# Substitutions in a minibinder against an RNA 2',3'-cyclic phosphodiesterase

Target, a gammaproteobacterial RNA 2',3'-cyclic phosphodiesterase: MAKRLFFGLWPSNRQREALRDPIKAAIGAVEGVPVLRGNWHITLVFLGPLPEQDIPALQAAAAEVTCDPFRLRLDRLEFWPRPKTACLLATGVPPALQSLHEALQGVAVKFGVQPEERFFRPHLTVVRRGRPFEPVPLAQPVLLEWSGFELLQSDSTPQGAQYSPLKQGSTDNS

Starting binder, 64 residues: MDFSEEELAEAAEMDAEDLLEVFEEYYRRKNGDPSEDALLSPEFVREFREFMRFINELRREREQ

Predicted starting complex, target first:
Amino acid sequence: MAKRLFFGLWPSNRQREALRDPIKAAIGAVEGVPVLRGNWHITLVFLGPLPEQDIPALQAAAAEVTCDPFRLRLDRLEFWPRPKTACLLATGVPPALQSLHEALQGVAVKFGVQPEERFFRPHLTVVRRGRPFEPVPLAQPVLLEWSGFELLQSDSTPQGAQYSPLKQGSTDNS
Amino acid sequence: MDFSEEELAEAAEMDAEDLLEVFEEYYRRKNGDPSEDALLSPEFVREFREFMRFINELRREREQ
Repeated sequence: MAKRLFFGLWPSNRQREALRDPIKAAIGAVEGVPVLRGNWHITLVFLGPLPEQDIPALQAAAAEVTCDPFRLRLDRLEFWPRPKTACLLATGVPPALQSLHEALQGVAVKFGVQPEERFFRPHLTVVRRGRPFEPVPLAQPVLLEWSGFELLQSDSTPQGAQYSPLKQGSTDNS
Repeated sequence: MDFSEEELAEAAEMDAEDLLEVFEEYYRRKNGDPSEDALLSPEFVREFREFMRFINELRREREQ
């Protein structure tokens, strides 16, 4: 059996509080379905379905990856027409974040995941099933800081995808 | 079910998460609406990875 996994930046409760009002202000007139605040994240590397037997080795490899603290300033809202999503983006990618993305992609390749060859564009999806609009600066930019990452699981539910951190070093109790 | 040239052109522009969704729909149709566990099976993982390799090869060809 496999699990659907990705590496990501997972906001703390305090960071979700900091995002709440800026996101509400940014998407007030945007058509679509707002993403639940419990699902807000920034994907670093998509892994997809990974065999459960590989998870301990993946976690061990990921544990060797470190990064310097970095700050990411989310400063604009864009519509992405292919996924039909509205996303928060930053004007620049901190070098530490770019290096973290690259290191995690190197880990993913060891487990059979095809590398993404397109430029890394970190983004936080805030609306799905949206309608087009021109990019606009955020009235309330958000400055977030991270010094690490999470291995996250995606579960399908009747209400849509739900994301949660995969417990590091966890073992199957069954 | 074969992908048309237009579908492949769209797929080449998708990220891997979107491609997983497309491949899951294809897989369901090919296999007669299998159980949700089938979409997490070793067979599914192998086929999805082959699909991703094909898409990456297609992307390289389009950029040449």

Binder helix 2 rests on the target's strand residues Phe46 and Pro49, and helix 3 meets target Met1, Ala2 and Arg4. Helix 4 runs from target Pro49 and Pro51 to the loop bearing Gln114 and Glu117. All structures and changes in binding described here are computed, not measured. Each trial modifies the best binder so far, called the baseline.

## Trial 1: alanine 16 to asparagine, aspartate 18 to glutamate

Carrying these substitutions, the binder improves in predicted binding. In helix 2, Asn16 keeps alanine's packing on target Phe46 and adds hydrogen bonds to Glu116 and the Gln114 backbone. Asp18 only grazes target Pro83, whereas the longer Glu18 forms salt bridges with Arg82 and Arg118. Either change could explain the gain, and both enter the baseline.

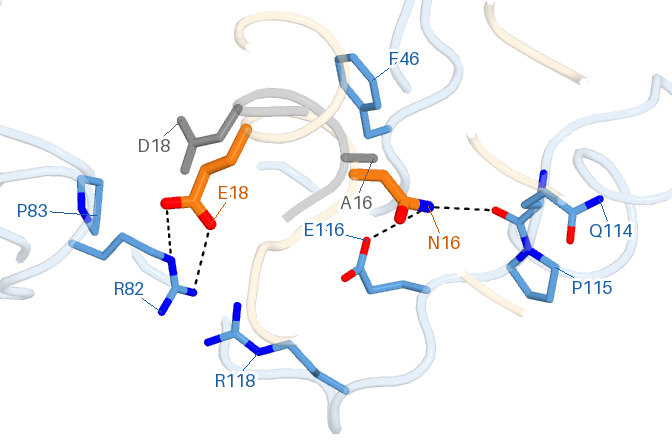
Alanine 16 to asparagine and aspartate 18 to glutamate (old side chains gray, new orange), with target Phe46, Arg82, Gln114, Glu116 and Arg118 in blue. Each close-up shows one of several predicted models, with close polar atoms joined by dashes; the description keeps to bonds found in a majority of the models.

## Trial 2: aspartate 37 to glutamate, phenylalanine 44 to tyrosine

Predicted affinity declines sharply from the baseline. Position 37, in helix 3, still contacts target Met1, and position 44, in helix 4, still contacts Pro49, so these contacts do not explain the decline. Farther away, binder Asn16 loses its bond to the target's Gln114 backbone.

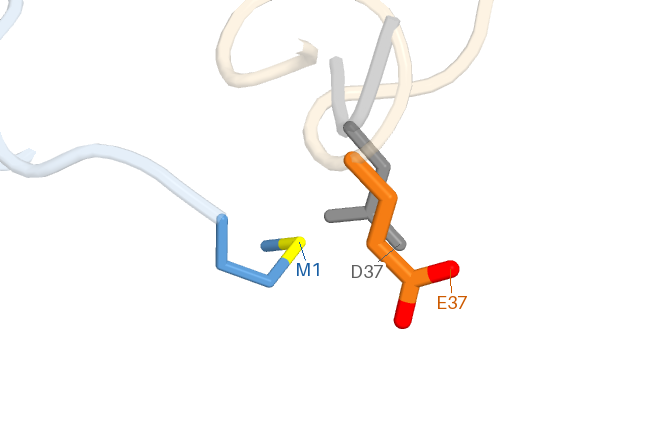
Aspartate 37 to glutamate, beside target Met1.

## Trial 3: leucine 40 to tryptophan, phenylalanine 44 to leucine, arginine 60 to threonine

Grafting these onto the baseline loosens its modelled grip. Trp40 reaches target Pro49 but lacks leucine's backbone hydrogen bond with Ala2. Leu44 leaves Pro49, and position 60 remains marginal near target Glu117. The binder shifts, perhaps to accommodate the bulky indole.

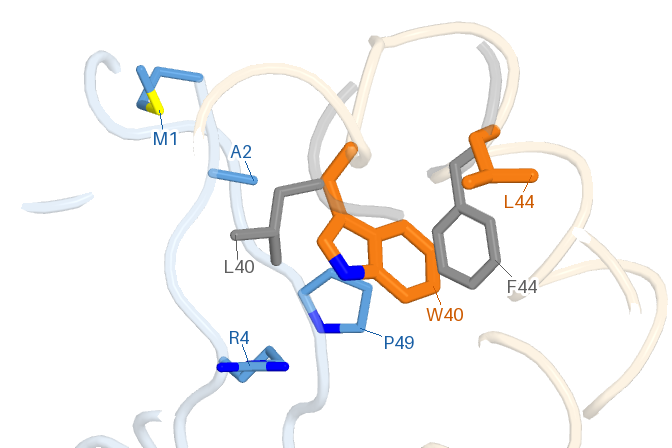
Leucine 40 to tryptophan and phenylalanine 44 to leucine, with target Ala2, Arg4 and Pro49.

## Trial 4: asparagine 16 to phenylalanine, aspartate 37 to leucine, arginine 49 to tyrosine

With these substitutions, computed affinity falls steeply. Phe16 retains packing on target Phe46 but loses the hydrogen bonds to Gln114 and Glu116. In helix 4, Tyr49 bonds to the target backbone at Pro49, whereas arginine reaches Phe111 and Gly112. Leu37 stays on target Met1. The lost polar contacts are a plausible cause.

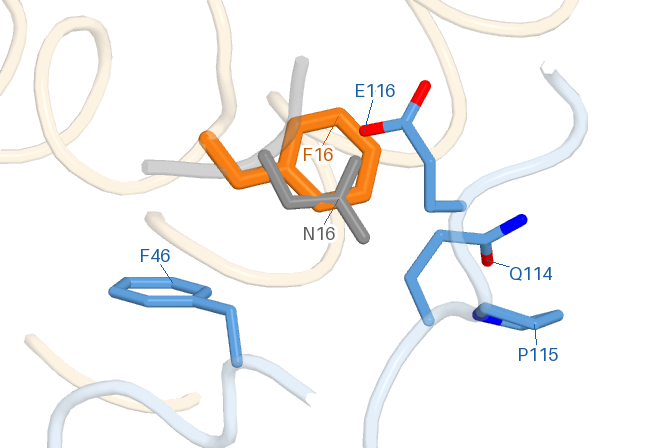
Asparagine 16 to phenylalanine, with target Phe46, Gln114 and Glu116.

## Trial 5: phenylalanine 44 to glutamine, arginine 49 to lysine, methionine 52 to serine

Much weaker binding is predicted, and the binder cannot be placed reliably. The original helix 4 residues contact target Pro49, Phe111 and Gln114, respectively. Losing nonpolar surface and arginine's guanidinium together may undermine this face.

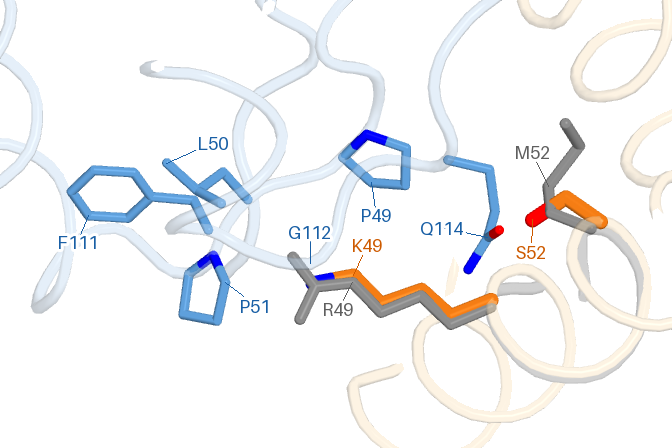
Arginine 49 to lysine and methionine 52 to serine, with target Phe111, Gly112 and Gln114.

## Trial 6: aspartate 15 to tryptophan, serine 41 to isoleucine

This variant is greatly impaired in predicted binding. Both binder loop positions are peripheral in the baseline. Trp15 gains packing on target Trp80 and Pro83, while Ile41 finds no lasting partner. Binder Glu18 loses its bridge to target Arg82, and Asn16 its packing on Glu116, suggesting that the large ring disturbs its neighbours.

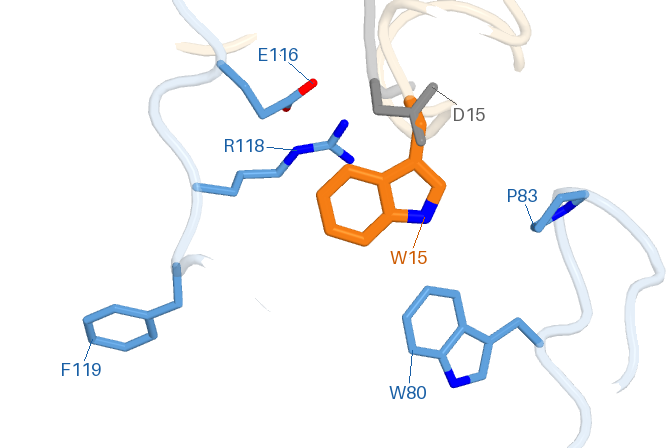
Aspartate 15 to tryptophan, with target Trp80 and Pro83.

## Trial 7: asparagine 16 to histidine, glutamate 18 to aspartate, phenylalanine 48 to leucine

Computed affinity drops far below the baseline. His16 preserves the backbone-mediated bonds but loses asparagine's additional bond to target Glu116. Asp18 trades the salt bridges for packing on target Pro83. Leu48, in helix 4, still touches target Pro49, but binder Leu20 no longer does. These effects cannot be separated.

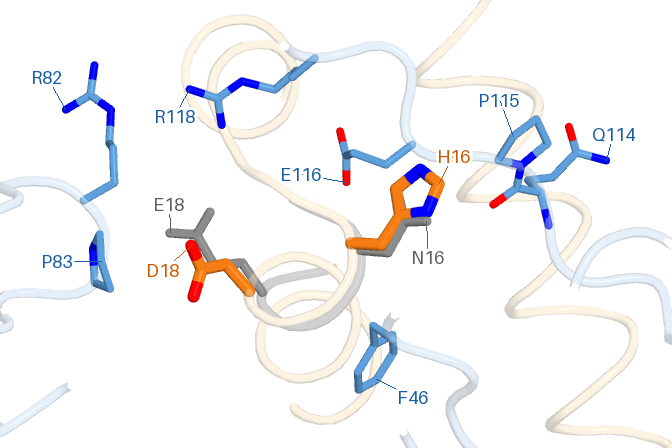
Asparagine 16 to histidine and glutamate 18 to aspartate, with target Arg82, Pro83, Glu116 and Arg118.

## Trial 8: glutamate 24 to glutamine, valine 45 to phenylalanine

This pair greatly loosens the modelled grip, leaving the binding geometry uncertain. Glutamine removes a helix 2 charge lying just within reach of target Arg4. Val45, in helix 4, sits against target Pro49 and Pro51, where phenylalanine may be too large.

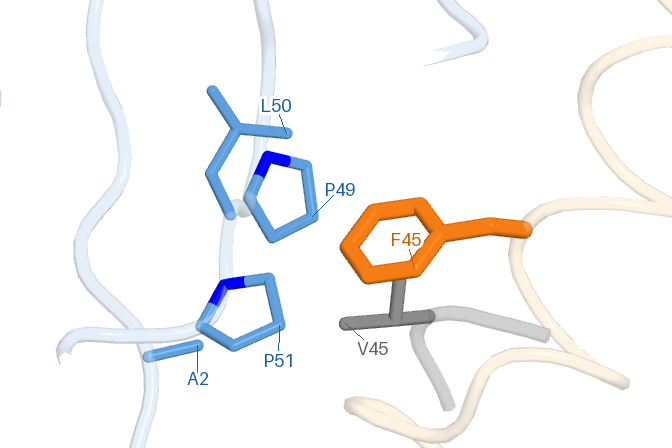
Valine 45 to phenylalanine, with target Pro49 and Pro51.

## Trial 9: asparagine 16 to tyrosine, glutamate 17 to aspartate, arginine 59 to alanine

Predicted affinity falls markedly, and no dependable arrangement emerges. Tyrosine replaces the hydrogen-bonding amide with a large ring. The other substitutions shorten side chains that rest on target Phe46 and Glu117, so any could contribute.

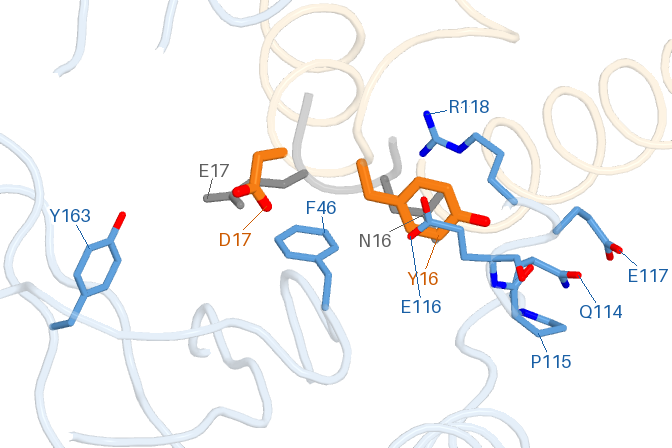
Asparagine 16 to tyrosine and glutamate 17 to aspartate, with target Phe46, Gln114 and Glu116.

## Trial 10: asparagine 16 to tyrosine, arginine 49 to leucine

Binding is expected to be far worse, and the complex is modelled without confidence. Tyrosine probably fits poorly where asparagine bonds to target Gln114 and Glu116. Leucine's side chain cannot reproduce arginine's hydrogen bond to the target's Phe111 backbone.

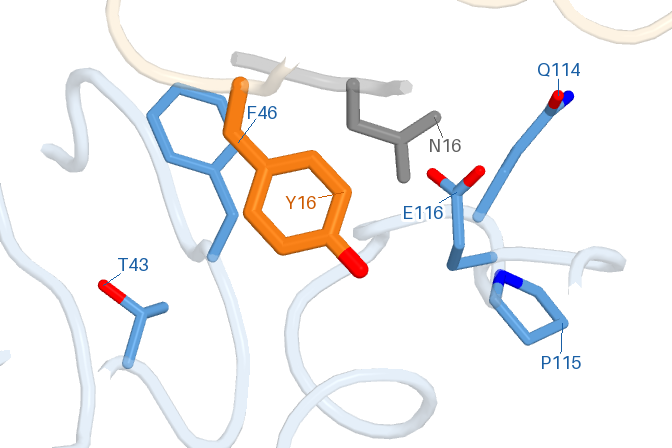
Asparagine 16 to tyrosine, with target Phe46, Gln114 and Glu116.

## Trial 11: glutamate 13 to aspartate, glutamate 18 to aspartate

Carrying these, the binder is impaired in predicted binding. Position 13, in helix 1, switches its backbone hydrogen bond from target Arg82 to Arg118. Asp18 loses the salt bridges to those arginines and only brushes Pro83. Charge is conserved, so side-chain length may matter.

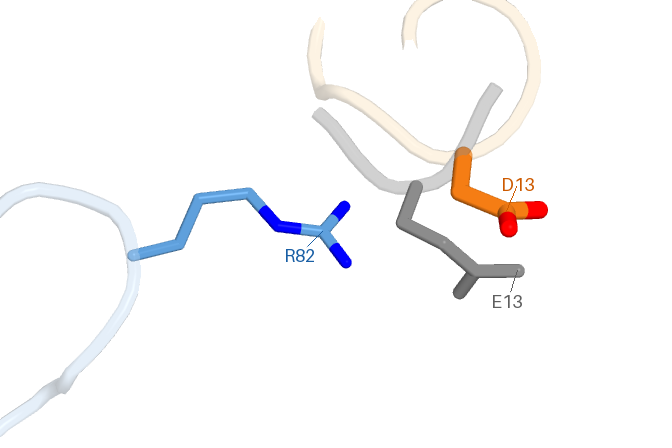
Glutamate 13 to aspartate, beside target Arg82.

## Trial 12: methionine 14 to glutamine, phenylalanine 48 to leucine

Computed affinity shows a large decline, with no trustworthy placement of the binder. In the baseline, loop residue Met14 lies against target Arg82 and Phe48 against Pro49. Both substitutions reduce nonpolar surface, possibly weakening this packing.

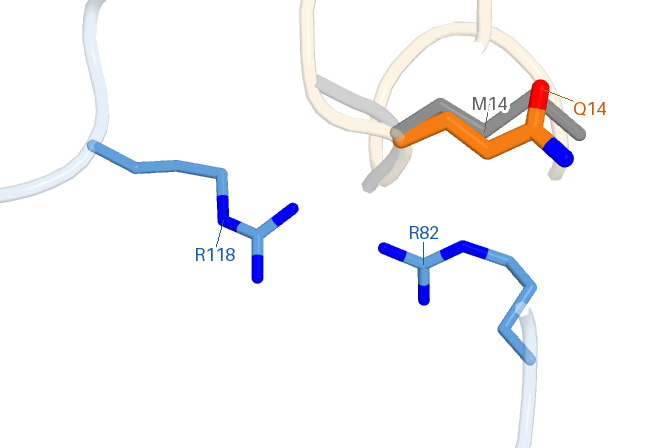
Methionine 14 to glutamine, with the variant overlaid on the baseline pose, near target Arg82 and Arg118.

## Trial 13: glutamate 24 to lysine, phenylalanine 44 to lysine

Introducing these lysines severely loosens the predicted grip. Lys24 puts a positive charge near target Arg4 in place of a complementary acid, and Lys44 gives up the packing on target Pro49. Repulsion and lost packing may both contribute.

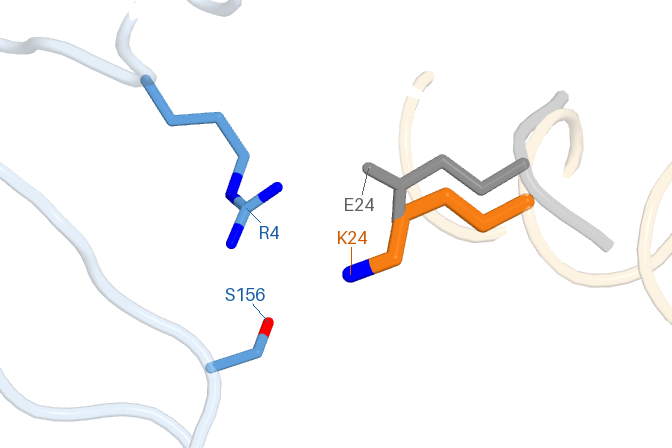
Glutamate 24 to lysine, with target Arg4 and Ser156.

## Trial 14: glutamate 18 to aspartate, methionine 52 to isoleucine

Predicted affinity stays about where it was, and the baseline is retained. Ile52 preserves methionine's packing on target Gln114, while Asp18 again forfeits the bridges to target Arg82 and Arg118. Those bridges therefore seem dispensable, unless isoleucine compensates.

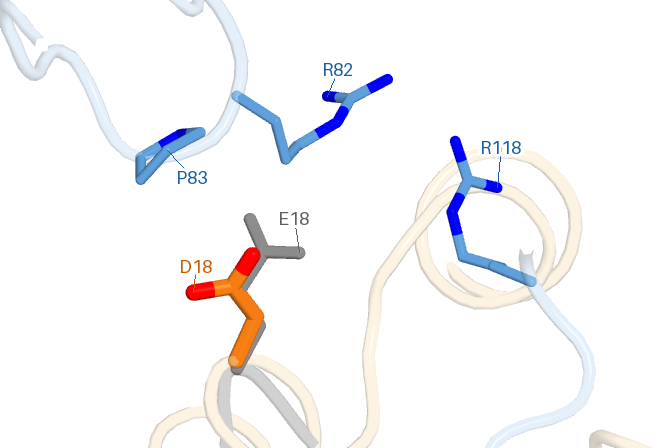
Glutamate 18 to aspartate, with target Arg82, Pro83 and Arg118.

## Trial 15: aspartate 37 to glutamate, phenylalanine 48 to tyrosine, arginine 59 to lysine

Better binding is predicted, and all three substitutions enter the baseline. Glu37 and Tyr48 retain the contacts with target Met1 and Pro49, while Lys59 slips off target Glu117. Binder Phe44 and Val45 leave Pro49, and Asn56 loses its hydrogen bond to target Gln114. The contacts do not explain the gain.

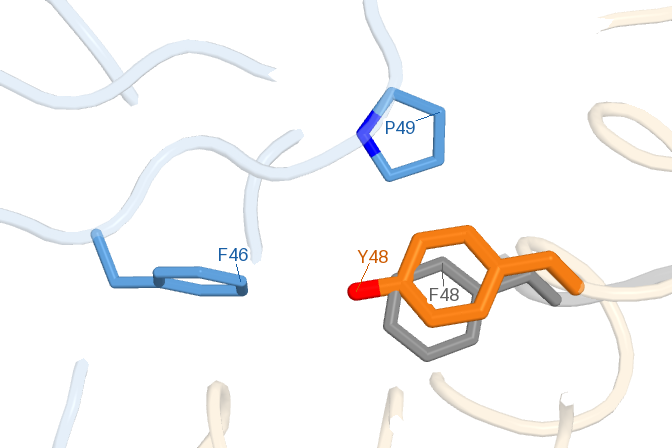
Phenylalanine 48 to tyrosine, with target Phe46 and Pro49.

## Trial 16: asparagine 56 to alanine, glutamate 63 to arginine

With this helix 4 pair, the binder improves in predicted binding, and both are carried forward. Ala56 keeps asparagine's packing on target Gln114. Glu63 sits near the like-charged target Glu117, whereas Arg63 forms a salt bridge with it, and binder Lys59 now rests there too. Replacing repulsion with attraction is a plausible explanation, although helix-favoring alanine may help.

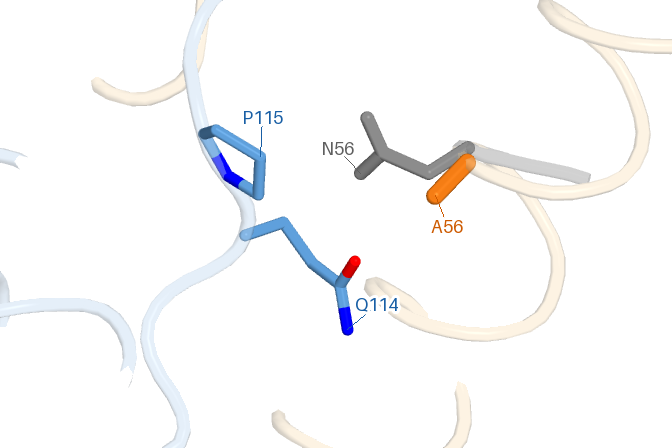
Asparagine 56 to alanine, with target Gln114 and Pro115.

## Trial 17: asparagine 16 to proline, glutamate 36 to tyrosine, leucine 40 to phenylalanine

Computed affinity declines from the baseline. Pro16, which has no hydrogen-bond donor, keeps only the packing on target Phe46. In helix 3, Tyr36 turns a glancing contact with target Ser156 into packing and a hydrogen bond. Phe40 keeps the backbone bond with target Ala2 but no longer packs against it. The losses apparently outweigh the new contact.

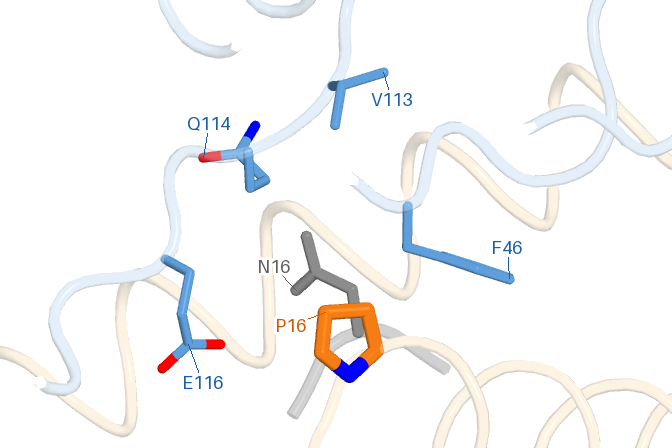
Asparagine 16 to proline, with target Phe46, Gln114 and Glu116.

## Final design

The best design is that of trial 16, which also carries the substitutions of trials 1 and 15. Its interface is confidently modelled, and its predicted binding is far better than that of the starting binder.

Final sequence: MDFSEEELAEAAEMDNEELLEVFEEYYRRKNGDPSEEALLSPEFVREYREFMRFIAELKRERRQ

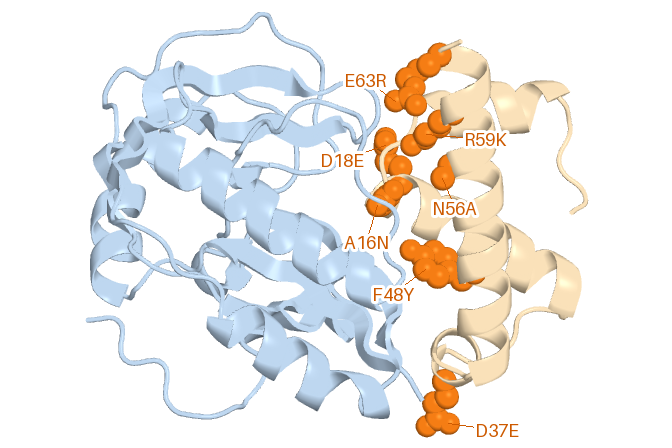
The final complex, with the target pale blue, the binder pale orange and side chains that differ from the start as orange spheres.

## What the target wants

Every trial combines substitutions, so individual preferences are inferences. The predictions favor a small polar residue at binder position 16, where asparagine packs on target Phe46 and bonds to Gln114 and Glu116. Every variant with a ring there ranks lower.

Over target Phe46, Pro49 and Pro51, they favor nonpolar packing from binder Leu20, a compact Val45 and an aromatic residue at 48. Binder Phe44 is also worth retaining, although it leaves the final interface. Binder Leu40 suits target Ala2 and Arg4, and Arg49 suits the target's Phe111 backbone.

At the edges, the predictions favor complementary charge: binder Glu24 opposite target Arg4, Arg63 opposite Glu117 and, less certainly, Glu18 opposite Arg82. They disfavor added bulk at binder positions 15, 16, 40 and 45, leucine at 48, and positive charge at 24.